# Designing an antibody against ThiS

The target is ThiS from Chlorobiales, a small sulfur carrier protein of thiamine biosynthesis. The site is mostly loops, with some strand and a short helix, and mixes arginines with small hydrophobic side chains.

Target sequence: MTNQITLNGKVLPIERELTVVEFLRQQNISPDEKGIAIAINEAVINRRAWERVRIKANDRVEIVHATQGG

Starting antibody Fv: VH: QVQLQESGPGLVKPSETLSLTCTVSGGSVRGRYWSWIRQPPGKGLEWIGYIFYDGTTDYNPSLKSRVTISVDTAKNQFSLNLNSVTAADTAVYYCARLNVIYDRVIGYADYMDVWGQGTPVTVSS VL: DIVMTQSPLSLPVTPGEPASMSCRSSQSVLHSDGNNDLDWYLQKPGQSPQLLIYLASIRFSGVSDRFSGSGSGTNFTLKISRVEAEDVGVYYCMQDLEDPLTFGPGTKVDIK

A model of the two together, with the target as the first chain:
Amino acid sequence: MTNQITLNGKVLPIERELTVVEFLRQQNISPDEKGIAIAINEAVINRRAWERVRIKANDRVEIVHATQGG
Amino acid sequence: QVQLQESGPGLVKPSETLSLTCTVSGGSVRGRYWSWIRQPPGKGLEWIGYIFYDGTTDYNPSLKSRVTISVDTAKNQFSLNLNSVTAADTAVYYCARLNVIYDRVIGYADYMDVWGQGTPVTVSS
Amino acid sequence: DIVMTQSPLSLPVTPGEPASMSCRSSQSVLHSDGNNDLDWYLQKPGQSPQLLIYLASIRFSGVSDRFSGSGSGTNFTLKISRVEAEDVGVYYCMQDLEDPLTFGPGTKVDIK
């Protein structure tokens, strides 16, 4: 089994399927962080479903942060 | 231009299962969220649930024990099953696309931007 | 569940004049990102609902600039600057901060 994903274009190992919430915590990002969004395979994930939607091997994951002053 | 069309029986007997299908045309079910909403006669709108194209669902807790939403990517359709219906389930049933976006200036938003025309369902002996 | 209420439930209007209606939520719908997760829908007679406004104040594509939304937290207002006959219908607010998504009971707009 292939235990990797891409995160913002970079290969990252994953040990198992993770919910979006679990994945964000693994990346040291609070799920409540202001201005954050996540996309899996180019689909923006409904943030009310982050505790249920899982990131799987070979997924393309994008984390987007809105930053002030940009 | 994405269009949605509900289909299914207009009359269902009490205690049976209501089954409806929403056919998506002018676009793909993939990469999208899809919702069911209902409206009892002369009353307001009630959200039933939505499904992500990968099969992940979220349901209104008031209906969760009786509802199943599913997606068929090969047919470009998604469906609603509501078990053990009563007269209280008489309503017009709508399917809708839940659009989920992120914009650098506006931020995160979701909203139901495309709706089917609605299909009336009566639960009656 | 976040309970949505609307007032008035019936709003008779005169074409050419402004109209205003309110939506309240039982809890704040202001997300930590600073946006209010509140949408407005119009259901014209015999039609499906259509999106007017999202995030409390942003007009959806193709919606007339006669419609404007405002408010924050628990109290929201939809205004029509100049009512037209085609504005007749039921206006629903909806919160999408938390599941379950919940609609208000609607404000029915009719010509006097």

All structures and outcomes here come from a structure prediction model, and real binding may differ. Numbering runs sequentially along each chain. Antibody residues are marked heavy or light; unmarked residues belong to the target. Each step modifies the incumbent, the best design so far, and is compared with it.

## Around Ala37 and Arg48

Problem 1. What does heavy Y102P / light L97Y do?

Solution. Computed binding goes down sharply, and no reliable pose emerges. Heavy Tyr102 lies against Ala37 and Val64 and hydrogen bonds to the backbone of Gly35 and Ala66. Proline probably cannot reach them and may distort the loop, though the added tyrosine near Arg48 could share the blame.

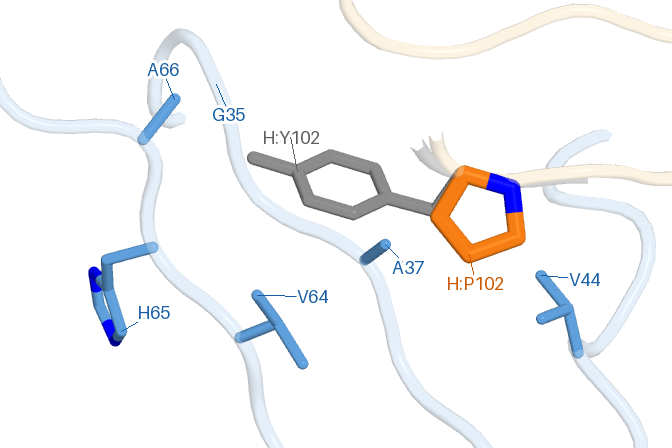
Heavy Y102P laid onto the incumbent's pose near Gly35, Ala37, Val64 and Ala66, with the old side chain gray, the new orange and target residues blue. Throughout, dashed lines are the polar contacts of just the one model drawn; a bond that most other predictions lack is treated as absent in the text.

Problem 2. How does heavy G31A / light L101D fare?

Solution. The pair is predicted to be very harmful, leaving the antibody's placement uncertain. Heavy Gly31 only grazes Ala43, while light Leu101 rests against Arg48. Aspartate complements arginine's charge but may be a poor substitute for nonpolar packing.

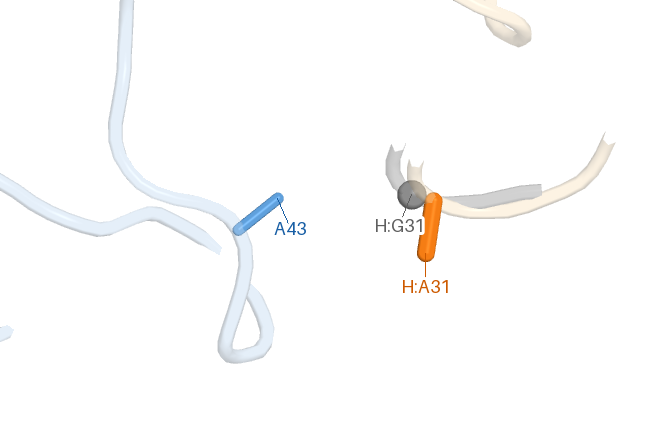
Heavy G31A laid onto the incumbent's pose beside Ala43.

Problem 3. Does heavy Y108L / light D96N help or hurt?

Solution. It is expected to hurt. Heavy Tyr108 contacts Val44 and Arg47 and hydrogen bonds to Asn46 and the Arg47 backbone; leucine keeps only the Arg47 packing. Light Asn96 preserves the backbone hydrogen bond to Arg48, so losing the tyrosine seems the likelier cause, despite new bonds to Asn46 elsewhere.

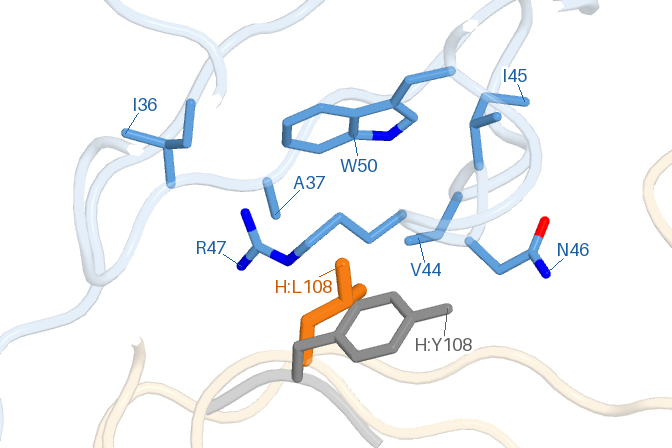
Heavy Y108L with Val44, Asn46 and Arg47.

Problem 4. What follows from heavy D110R / light D99L?

Solution. The variant is far less likely to bind, by the model, and has no dependable pose. Both aspartates form salt bridges with Arg48, and light Asp99 also pairs with Arg52. Removing them while adding a positive charge plausibly turns attraction into repulsion.

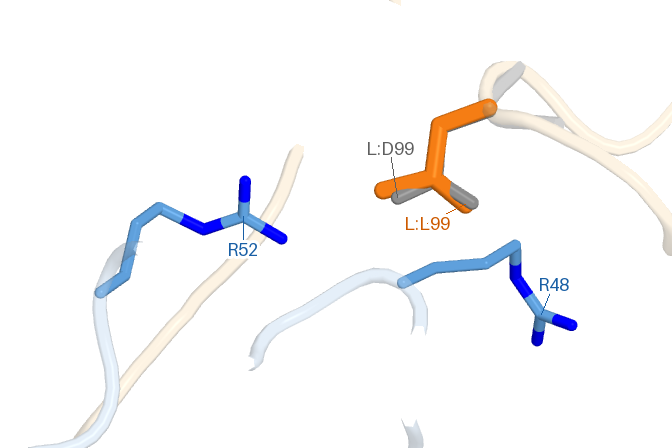
Light D99L laid onto the incumbent's pose near Arg48 and Arg52.

Problem 5. What about heavy T57D / heavy D110W?

Solution. Computed binding drops steeply, with no trustworthy complex. Heavy Thr57 hardly meets Arg52, whereas heavy Asp110 pairs with Arg48, a salt bridge that bulky, neutral tryptophan cannot supply.

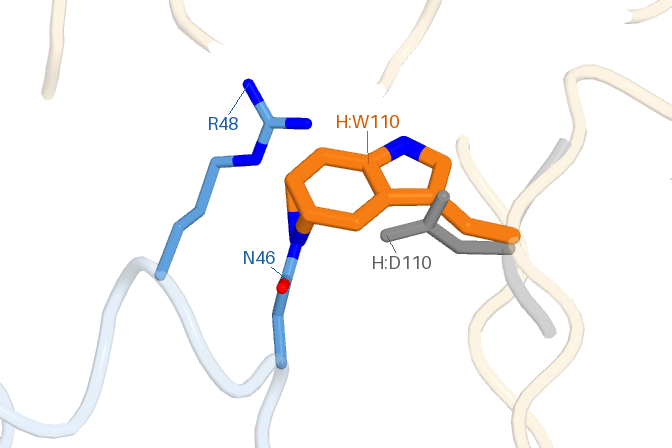
Heavy D110W with Asn46 and Arg48.

## The stretch from Val44 to Val53

Problem 6. How does heavy Y50W / heavy D110E / light S32N compare?

Solution. Computed binding goes up, and this becomes the incumbent. Heavy Trp50 trades tyrosine's hydrogen bonds to Asn46 and Arg48 for packing against Ala49. Heavy Glu110 keeps the Arg48 salt bridge, and light Asn32 settles against Lys34, which serine only brushes. Elsewhere, heavy Phe52 reaches Val53 and heavy Tyr108 loses its bond to Asn46. New packing with the charge preserved may explain the gain, but no replacement is isolated.

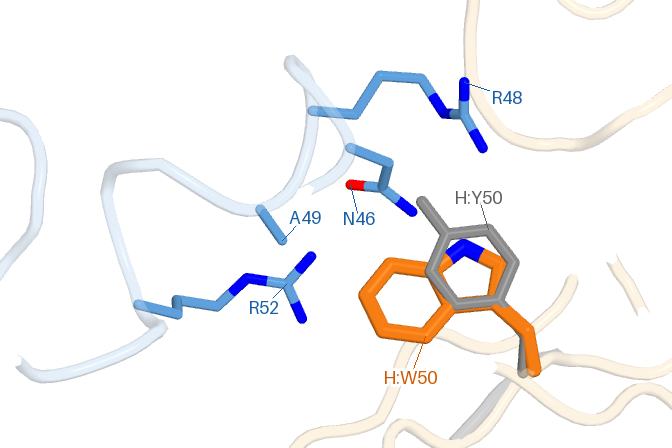
Heavy Y50W with Asn46, Arg48, Ala49 and Arg52.

Problem 7. What is the effect of heavy V100I / heavy Y108I?

Solution. It is expected to hurt badly. Heavy Ile100 retains valine's contacts with Val44 and Asn46, but heavy Ile108 leaves Val44, Asn46 and Arg47 for Ala37, and light Asp33 loses its Arg47 salt bridge. A branched aliphatic side chain apparently cannot cover the surface that the ring does.

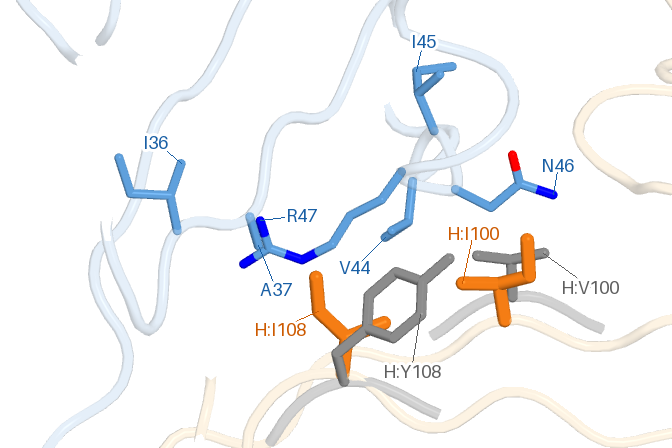
Heavy V100I / heavy Y108I with Ala37, Val44, Asn46 and Arg47.

Problem 8. Where does heavy D54W / heavy T57W / heavy E110Y lead?

Solution. The model finds binding much less likely and cannot settle on a pose. In the incumbent, heavy Asp54 skims Val53, the heavy Thr57 backbone bonds to Arg52, and heavy Glu110 pairs with Arg48. Lost charge or crowding by the large rings could be responsible.

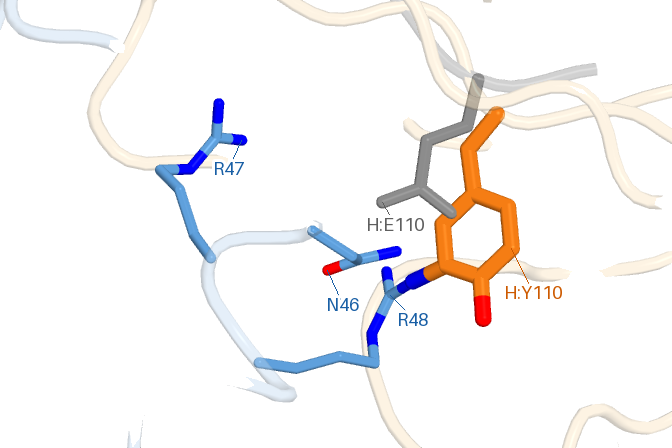
Heavy E110Y with Asn46, Arg47 and Arg48.

Problem 9. What happens with heavy Y108Q / light D99W?

Solution. These replacements are predicted to be very harmful. They remove the ring covering Val44, Asn46 and Arg47 along with an acidic partner of Arg48. Either loss could matter, and the new pose is too uncertain to interpret.

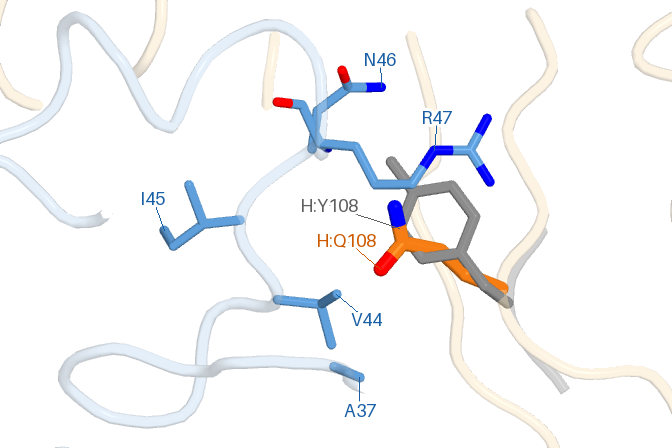
Heavy Y108Q with Val44, Asn46 and Arg47.

## The flanks at Gly35 and Val53

Problem 10. Does light D33L / light D96V help or hurt?

Solution. It is expected to help, and both replacements are carried forward. Light Leu33 gives up aspartate's salt bridge with Arg47 to lie against Gly35, Ile36 and Ala37. Light Val96 still bonds to Arg48 through its backbone, now joined by light Leu97. Light Asn32 gains hydrogen bonds to Gly35 and Arg47, while heavy Tyr108 lets go of Arg47 and light His31 loses its bond to it. Hydrophobic packing and the new bonds appear to outweigh the losses.

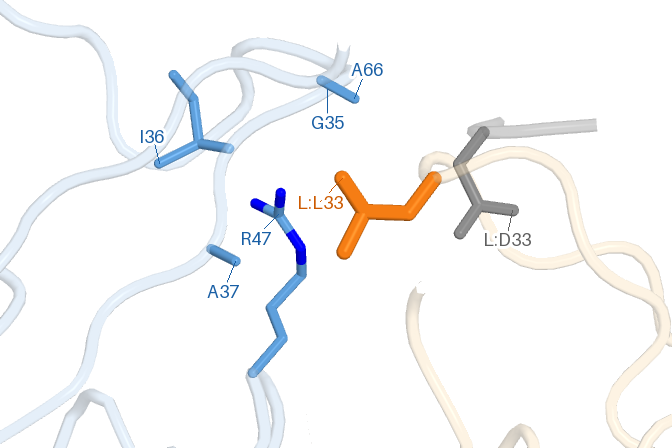
Light D33L with Gly35, Ile36, Ala37 and Arg47.

Problem 11. How does heavy I101L / heavy Y102R fare?

Solution. Computed binding goes far down, without a credible pose. Heavy Ile101 scarcely touches Val44, but heavy Tyr102 covers Ala37 and Val64, a nonpolar patch that probably suits charged arginine poorly.

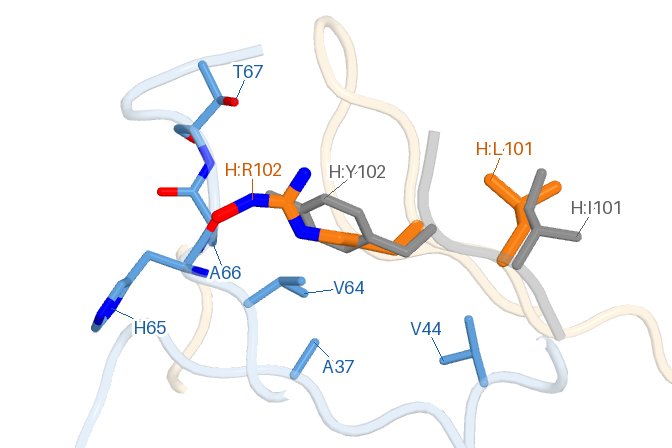
Heavy I101L / heavy Y102R with Ala37, Val44 and Val64.

Problem 12. What does heavy G31E / heavy T56S do?

Solution. It makes binding far less likely, by the model. Heavy Glu31 finds no stable partner. Heavy Thr56 sits against Arg52 and Val53, whereas serine, a methyl group smaller, only grazes Val53. That lost packing may contribute.

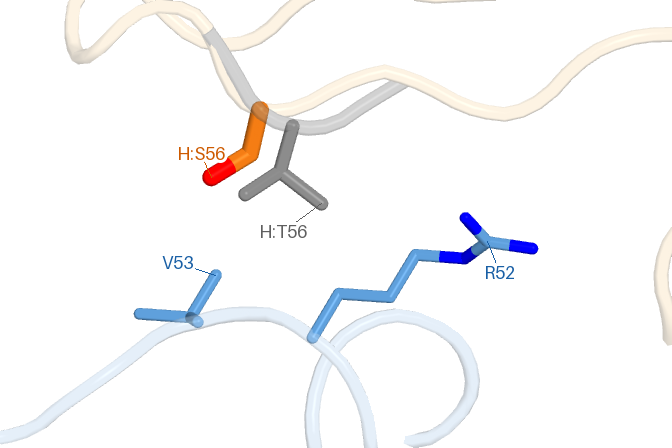
Heavy T56S with Arg52 and Val53.

Problem 13. What comes of heavy Y108L / light N32Q?

Solution. The step is predicted to be strongly harmful. Heavy Leu108 loses Asn46 and nearly loses Val44. Light Gln32 keeps contact with Lys34 and Arg47 but drops the backbone pairing with Gly35, and light Leu97 stops bonding to Arg48. Both chains seem to fit less closely.

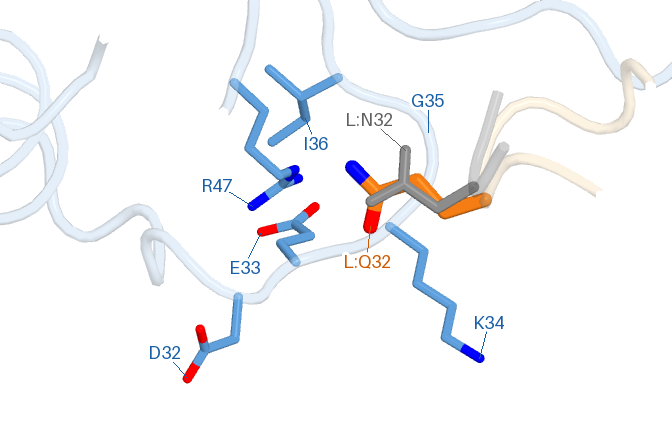
Light N32Q with Lys34, Gly35 and Arg47.

Problem 14. How does heavy G31R / heavy T56V compare?

Solution. This variant is more likely to bind, by the model, and becomes the incumbent. Heavy Arg31 makes fuller contact with Ala43 than glycine does, despite the like charge of nearby Arg60. Heavy Val56 keeps threonine's shape and its contacts with Arg52 and Val53, exchanging a hydroxyl for a methyl. Added nonpolar surface at either position could account for the gain.

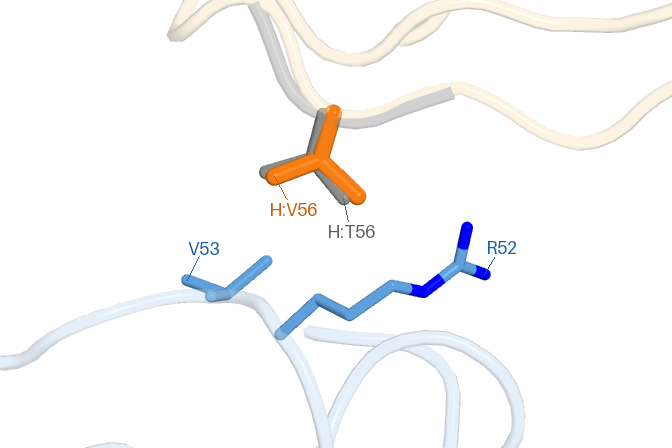
Heavy T56V with Arg52 and Val53.

## The Val64 patch and the helical arginines

Problem 15. What is the effect of heavy Y102F / light D99S?

Solution. Computed binding goes down. Heavy Phe102 retains Ala37 and Val64 and adds Val44, but light Ser99 loses the Arg48 salt bridge and heavy Trp50 slips off Ala49. The missing acid is the more plausible cause.

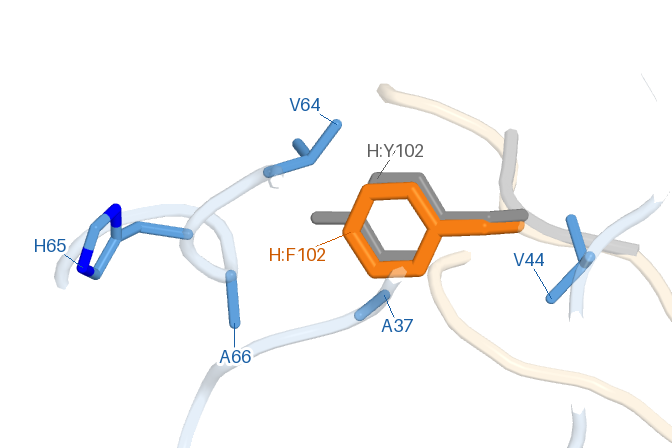
Heavy Y102F with Ala37, Val44 and Val64.

Problem 16. What follows from heavy Y108H / heavy E110S?

Solution. The pair is expected to hurt greatly. Heavy His108 keeps only a trace of tyrosine's contact with Val44, and heavy Ser110 loses Arg48. The antibody shifts: heavy Arg31 finds Asp59, while heavy Trp50 and heavy Phe52 lose packing. This suggests that the replaced residues help anchor the pose.

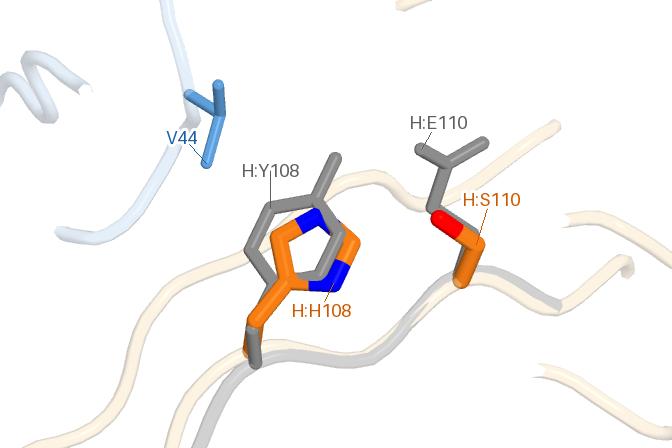
Heavy Y108H / heavy E110S near Val44, with the incumbent laid onto the new pose.

Problem 17. What about heavy D58E / heavy Y102F / light D99S?

Solution. It is predicted to be harmful. As in step 15, heavy Phe102 adds Val44 and light Ser99 loses its salt bridge. Heavy Glu58 now pairs with Arg48, where aspartate merely brushes Arg52, but light Asn32 loses its Gly35 bond. An acid supplied from this position appears insufficient to compensate.

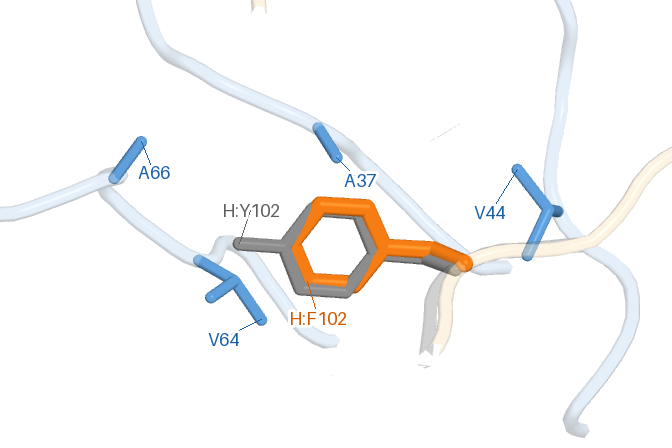
Heavy Y102F with Ala37, Val44, Val64 and Ala66.

Problem 18. Does heavy D54I / light N32S / light L33D help or hurt?

Solution. Computed binding falls. Heavy position 54 remains peripheral. Light Asp33 recovers the Arg47 salt bridge at the cost of packing against Gly35 and Ile36, and light Ser32 lacks asparagine's bonds to Gly35 and Arg47. As in step 10, that packing and bonding together seem worth more than the charge pair.

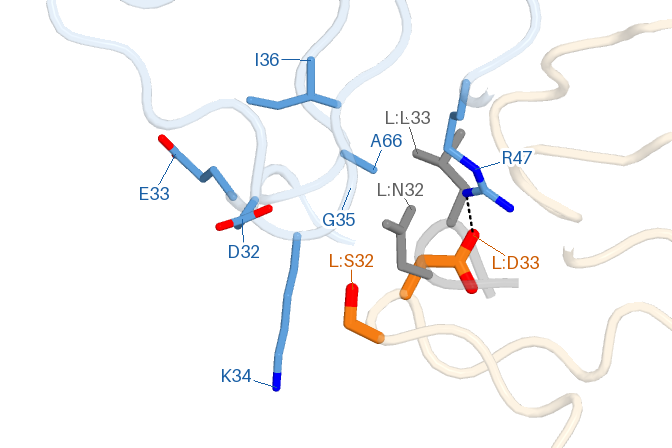
Light N32S / light L33D with Lys34, Gly35, Ile36 and Arg47.

## The whole interface

The best design comes from step 14 and carries heavy G31R/Y50W/T56V/D110E and light S32N/D33L/D96V. By the model, it is far more likely to bind than the start, and its interface is confidently predicted.

Final sequences: VH: QVQLQESGPGLVKPSETLSLTCTVSGGSVRRRYWSWIRQPPGKGLEWIGWIFYDGVTDYNPSLKSRVTISVDTAKNQFSLNLNSVTAADTAVYYCARLNVIYDRVIGYAEYMDVWGQGTPVTVSS VL: DIVMTQSPLSLPVTPGEPASMSCRSSQSVLHNLGNNDLDWYLQKPGQSPQLLIYLASIRFSGVSDRFSGSGSGTNFTLKISRVEAEDVGVYYCMQVLEDPLTFGPGTKVDIK

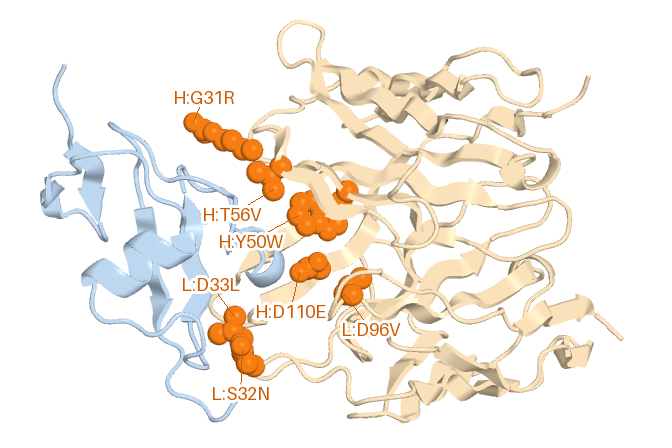
The final complex, with ThiS pale blue, the antibody pale orange and side chains that differ from the start as orange spheres.

The predictions favor acids at heavy 110 and light 99 to hold Arg48, supported by backbone bonds from light 96 and 97. They favor tyrosine at heavy 108 over Val44 and Asn46, beside heavy Tyr33 and heavy Val100, and an aromatic ring at heavy 102 over Ala37 and Val64.

On one flank, the favored design places light Asn32 and hydrophobic light Leu33 along Lys34 to Ile36. On the other, heavy Trp50, heavy Phe52 and heavy Val56 cover Ala49, Ile45 and Val53, with heavy Arg31 against Ala43.

Because replacements come in groups, these individual preferences are inferences. The predictions argue against removing either acid beside Arg48, replacing heavy Tyr108, putting proline or arginine at heavy 102, or shrinking heavy 56. They also suggest that Arg47 can do without a salt bridge from light 33 when packing and hydrogen bonds take its place.